The target is tRNA 2-thiouridine synthesizing protein A from Actinomycetes, and the sequence used may be one domain of it.

Target sequence: MERLPDGAHLLRGGDLGCARLLVLLRQEAKQLPEGAVVHLETSDPIAPIDLPAWCRITGHGYLGPVEDEGVPRYGVRLSPVAKATDPQFPWRVVG

The binder is a nanobody, numbered sequentially along its chain.

Starting sequence: DVQLQASGGGSVQAGGSLRLSCVASQNISDFPYMGWYRQVPGSQRERVALITSLGIDYAGSVEGRFTISRDNAKNSIYLQMNNLKPEDSAVYYCRASDWGSYWGQGTQVTVSS

This is the structural model for those sequences.
Amino acid sequence: MERLPDGAHLLRGGDLGCARLLVLLRQEAKQLPEGAVVHLETSDPIAPIDLPAWCRITGHGYLGPVEDEGVPRYGVRLSPVAKATDPQFPWRVVG
Amino acid sequence: DVQLQASGGGSVQAGGSLRLSCVASQNISDFPYMGWYRQVPGSQRERVALITSLGIDYAGSVEGRFTISRDNAKNSIYLQMNNLKPEDSAVYYCRASDWGSYWGQGTQVTVSS
């Protein structure tokens, strides 16, 4: 995971759908400090619709659209008290 | 591959109620994510309600008025829409997702003053 000049972490989704990107986020977040800010980069048009809902449901913070380099980026603040999600299904509780 | 059939739209006066149904061609317990979206022509499709294994989420504009539910025995999800307003007029789409997205045909809801 790339580190940005402002201290946030960049997760590049490329052409991955939002659900796949959230699986990746779960895995990469294990290596991040408490309260880390992650910028999720994805061209999936559902991302700005689903990410706020996912954050509300899990307890993570949604930071909205952030500065990007042509592919949209969305900020998420990781919460240590958020619900853990399934390794393969970001909309399921750890099962 | 997966077929979703939405129904229950129609015309109603403001303050009225409608119940939308979405029937899936396969067992809906296989989908950890299902929901309702709506779209007005010329606008982006917006999320109305989600029902997931993690919980239920509503758009702020419909919270308290709309209720999403699922019935696995009938392979269906529902959207109960109460106290309808003209701004709720849209084409409503159901969606199921695992890794891809499966969308139903839209059903028109029209709310008149």

The site on the target combines a helical face, carrying I49, D50, A53, R56 and I57, with a loop running from Q88 to V93 that includes the aromatic F89 and W91. All structures and binding changes described here are computed predictions, not observations. Each candidate is built from, and compared with, the best design so far, called the reference.

## Candidate 1: P32->Y and W99->S

In the starting binder, P32 of CDR1 lies against target R92, while W99 of CDR3 touches target R20, V23, Q88 and F89. The double replacement is predicted to boost binding and becomes the reference.

Y32 contacts target A19, F89 and P90 and hydrogen bonds to the Q88 backbone, while S99 only grazes target R20. Binder S29 gains a backbone hydrogen bond to target R92. Tyrosine may take over loop surface vacated by tryptophan, but the two effects cannot be separated.

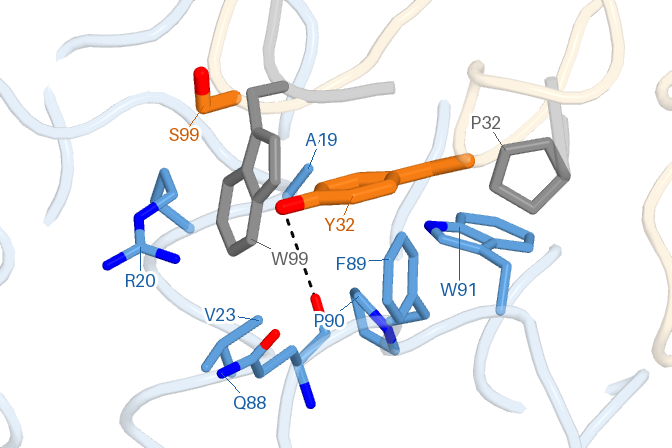
P32->Y and W99->S near target R20, Q88, F89 and P90, with old side chains gray, new ones orange and target residues blue. These views use one predicted model apiece and draw its polar contacts as dashes; only those that persist from model to model count as bonds in the text.

## Candidate 2: Y33->W

Binder Y33, in CDR1, hydrogen bonds to target D50 and rests on target W91. With tryptophan here, the nanobody is a far poorer predicted binder, and the reference stays.

No reliable pose emerges. The larger double ring may not fit between these target residues.

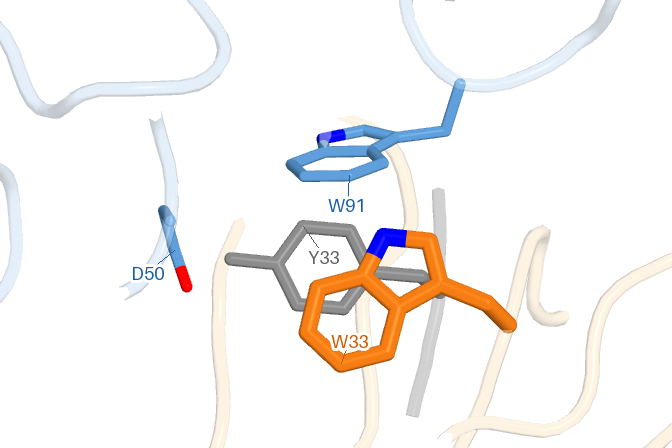
Y33->W beside target D50 and W91.

## Candidate 3: R95->I

In CDR3, binder R95 forms a salt bridge with target D50 and touches target I46. Isoleucine is predicted to diminish binding sharply and is not kept.

The modelled complex is too uncertain to assign contacts. A short hydrocarbon side chain cannot pair with a carboxylate, so the lost salt bridge is a likely cause.

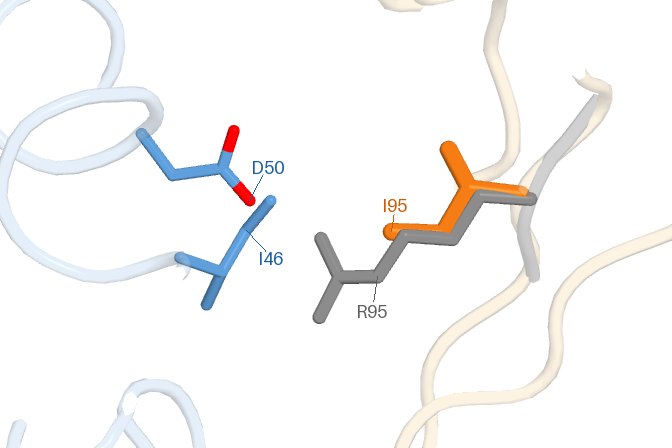
R95->I laid onto the earlier design's pose, with target I46 and D50.

## Candidate 4: Y33->V and D57->F

Binder Y33 contacts target D50 and W91. Binder D57, in CDR2, forms a salt bridge with target R56 and lies against target A53 and I57. This candidate is predicted to bind much more weakly, and neither replacement carries forward.

Its placement on the target is unreliable. Valine may be too short to reach target W91, and phenylalanine trades a charge pair for bulk; either or both could be responsible.

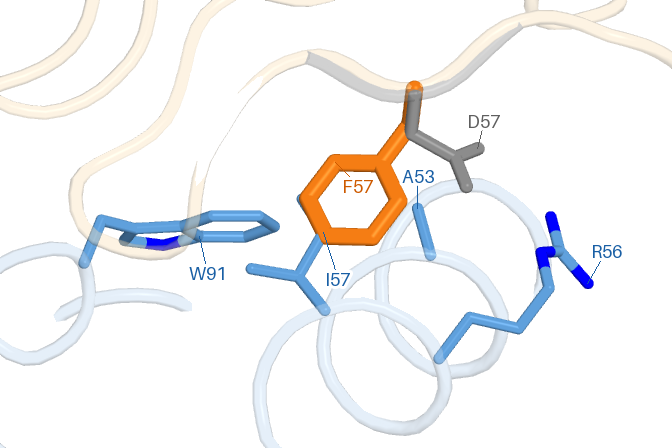
D57->F laid onto the earlier design's pose, with target A53, R56, I57 and W91.

## Candidate 5: Y33->M

Methionine replaces the binder tyrosine that spans target D50 and W91. The result is a better predicted binder and the new reference.

M33 stays against target W91 but gives up the hydrogen bond to D50, which therefore appears dispensable. Binder Y32 gains target W91 and R92 while leaving A19, and binder S29 loses its hydrogen bond. A long, flexible side chain may settle against W91 more easily than a rigid ring or a short branch.

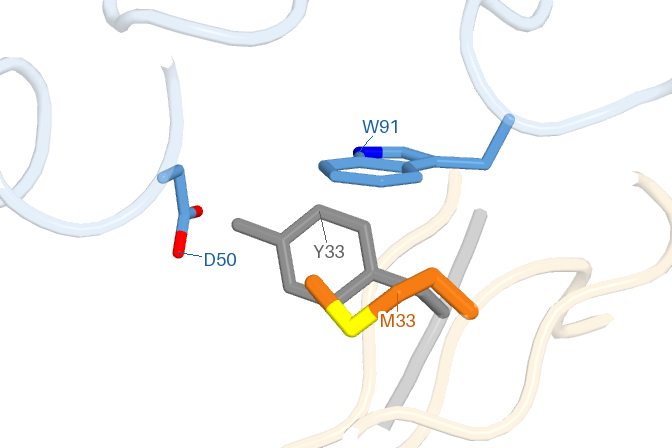
Y33->M beside target D50 and W91.

## Candidate 6: L54->M

Binder L54, in CDR2, touches target I57, T85, W91, R92 and V93, and its backbone hydrogen bonds to target K83. Predicted binding is essentially unchanged with methionine, so leucine remains.

M54 preserves these interactions and also reaches target T58. The two similarly sized nonpolar side chains seem interchangeable here.

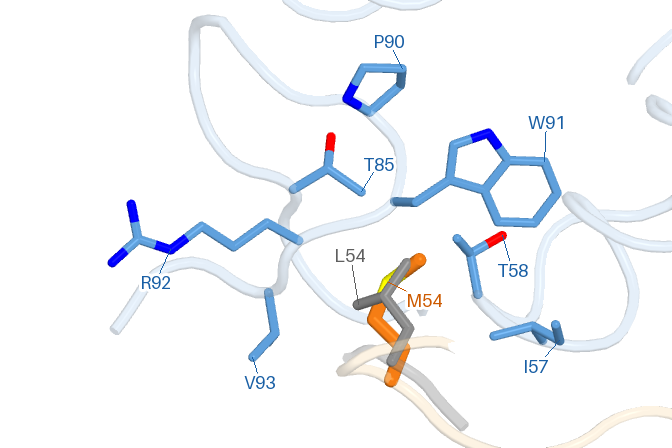
L54->M among target I57, T58, T85, W91, R92 and V93.

## Candidate 7: T52->I

Binder T52, also in CDR2, sits against target W91. The isoleucine variant is predicted to bind more weakly and is set aside.

I52 keeps W91 and adds target I57, but its neighbors lose ground: binder R47 leaves target A53, binder L50 leaves W91, and binder L54 leaves I57. The larger side chain probably crowds a close-fitting region.

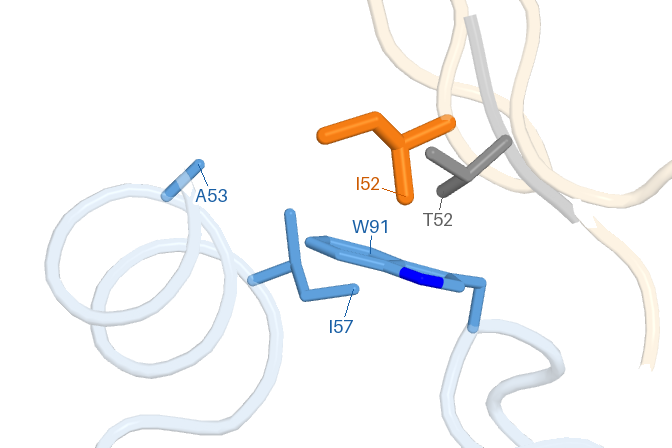
T52->I near target A53, I57 and W91.

## Candidate 8: L54->G

Glycine removes the binder side chain that lies among target I57, T85, W91, R92 and V93. This is predicted to boost binding, and the candidate becomes the reference.

G54 only brushes target I57, K83 and V93. Binder R47 also loses target A53, and binder D57 loses target I57. The contacts do not explain the gain. Glycine may allow a CDR2 turn that is less comfortable for leucine or methionine.

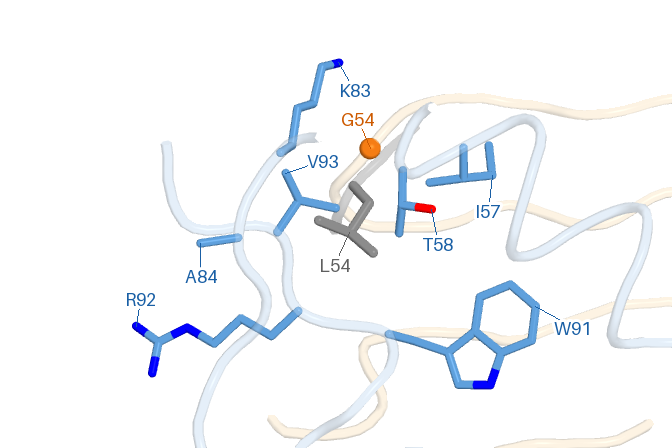
L54->G near target I57, K83, W91, R92 and V93.

## Candidate 9: L50->I

Binder L50, at the start of CDR2, contacts target W91. Its isomer isoleucine makes little difference to predicted binding and is not adopted.

I50 still meets W91, and binder R47 regains target A53. Either branching pattern seems to supply adequate nonpolar surface.

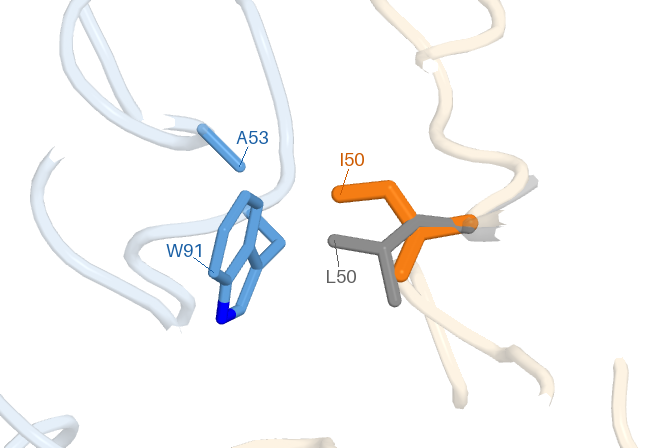
L50->I beside target A53 and W91.

## Candidate 10: Y32->D

In the reference, binder Y32 lies along target F89, W91 and R92. With aspartate, the nanobody is predicted to bind more tightly, and it takes over as the reference.

D32 touches the same residues and adds a hydrogen bond to the target W91 backbone, while binder S53 loses its own bond to that backbone. Binder R47 and D57 gain contact with target A53, D57 regains target I57, and binder D98 draws away from target F89. A short hydrogen-bond acceptor may let the surfaces seat more closely. No salt bridge to target R92 is modelled.

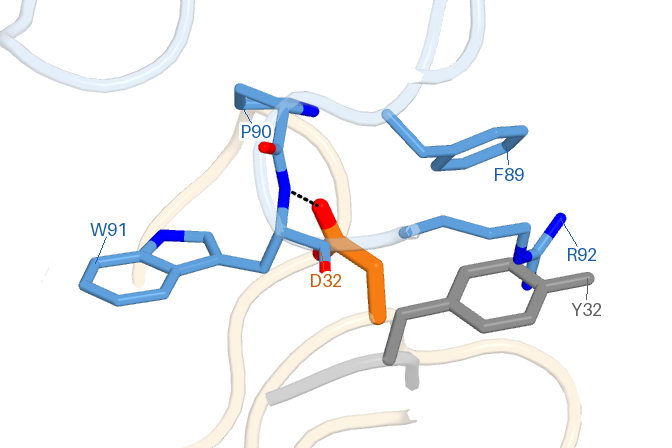
Y32->D against target F89, P90, W91 and R92.

## Candidate 11: T52->E

Glutamate replaces the binder threonine that rests on target W91. A much poorer predicted binder results, leaving the reference unchanged.

No dependable pose is found. As with isoleucine, extra size may be a problem, here compounded by a charge that would be costly to bury beside target W91 and I57.

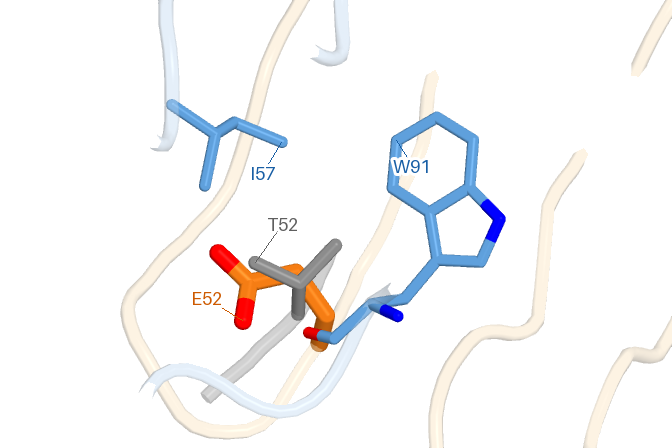
T52->E near target I57 and W91.

## Candidate 12: R95->Y

Binder R95 holds its salt bridge to target D50 in the current reference. Substituting tyrosine is predicted to diminish binding greatly, so arginine stays.

Y95 hardly reaches D50. Binder D32 exchanges its hydrogen bond to the target W91 backbone for a salt bridge with target R92, and binder D98 meets target F89. A large polar side chain apparently cannot stand in for the positive charge.

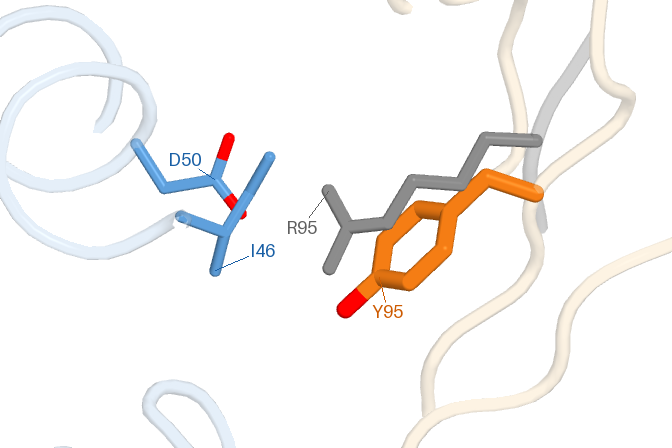
R95->Y near target I46 and D50.

## Candidate 13: L50->P and D57->N

Binder L50 touches target W91, while binder D57 pairs with target R56 and contacts target A53 and I57. Together, the replacements give a far poorer predicted binder, and both are discarded.

P50 has no persistent target contact, and N57 touches R56 without a salt bridge. Binder Y37 loses its hydrogen bond to target D50. Binder D32 shifts from target F89 and the W91 backbone to a salt bridge with R92, as binder D98 and S99 meet F89. Proline may distort the strand and asparagine removes a charge, but their shares in the loss are unknown.

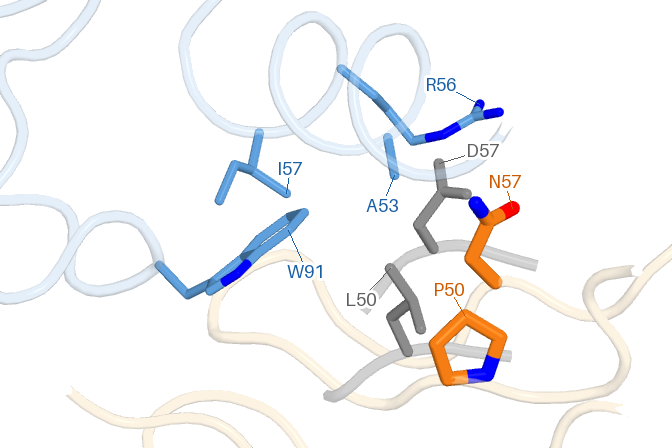
L50->P and D57->N near target A53, R56, I57 and W91.

## Candidate 14: D98->N

Binder D98, in CDR3, makes only glancing contact with target F89. Asparagine leaves predicted binding about level and is not retained.

N98 lies more fully against F89. The charge at this peripheral position seems to matter little.

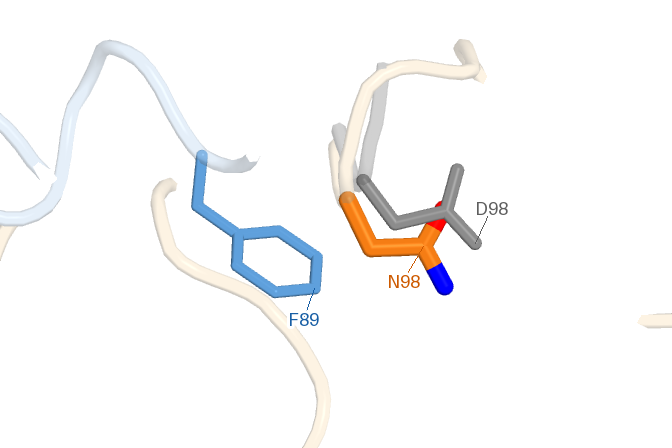
D98->N beside target F89.

## Candidate 15: R95->V

Valine takes the place of the binder arginine paired with target D50. The candidate is predicted to bind far more weakly, and the reference holds.

It cannot be placed on the target with confidence. Valine, isoleucine and tyrosine differ in size and polarity but all lack a positive charge, which points to the salt bridge as the important feature.

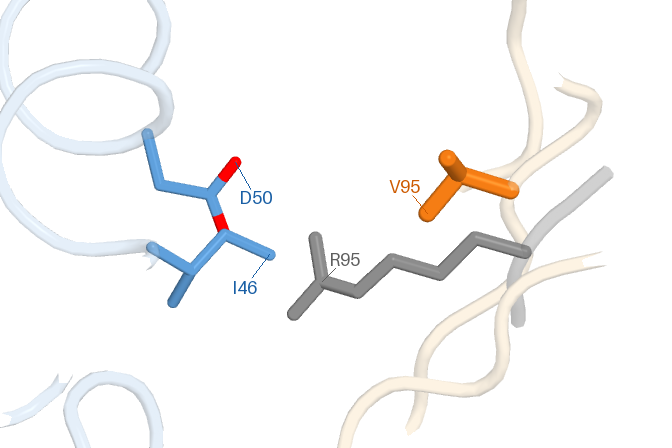
R95->V laid onto the earlier design's pose, with target I46 and D50.

## Candidate 16: F31->L

Binder F31, in CDR1, just skims target R92. Leucine is predicted to diminish binding substantially and is not carried forward.

L31 makes no lasting target contact. Binder D32 loses target F89 and its bond to the W91 backbone, pairing with R92 instead. Binder S53 bonds to that backbone, and binder T52 gains target I57. The phenylalanine may support the shape of CDR1 and so position D32 indirectly.

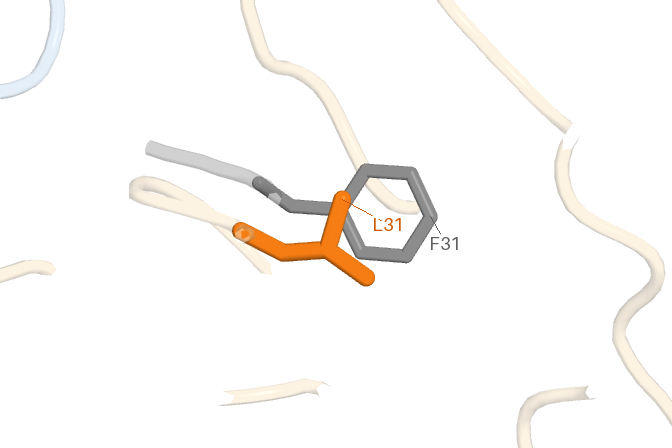
Close-up of F31->L, with no target residue near enough to be drawn.

## Overall best design

Candidate 10 is the best design and a far better predicted binder than the start, with a confidently modelled interface. Its net replacements are P32->D, Y33->M, L54->G and W99->S.

Final sequence: DVQLQASGGGSVQAGGSLRLSCVASQNISDFDMMGWYRQVPGSQRERVALITSGGIDYAGSVEGRFTISRDNAKNSIYLQMNNLKPEDSAVYYCRASDSGSYWGQGTQVTVSS

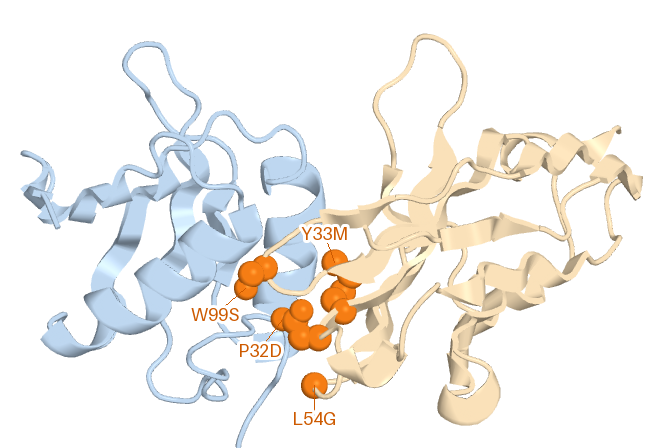
The whole final complex, with the target pale blue, the binder pale orange and side chains that differ from the start as orange spheres.

## What the predictions favor

On the helical face, the predictions favor complementary charges. Target D50 calls for arginine at binder position 95, supported by a hydrogen bond from framework Y37. Target R56 pairs with binder D57, although that aspartate is only ever replaced alongside another residue. Binder framework residues Y37, Q44, R47 and W103 cover target I46, I49 and A53.

Around target W91, the favored binder side chains are flexible methionine at 33, leucine or isoleucine at 50, and small, neutral threonine at 52. Aspartate at binder position 32 suits the target loop by hydrogen bonding to its backbone; its alternative salt bridge to target R92 appears only in poorer predicted binders. Glycine is preferred at binder position 54 and phenylalanine at 31, despite minimal contact. Binder S99 bonds to the target Q88 backbone, but its contribution is not isolated.

The changes to avoid in the binder are an uncharged residue at 95, tryptophan at 33, added bulk or negative charge at 52, and leucine at 31. Close fit and well-placed polar partners appear to matter more to this target than additional contact surface.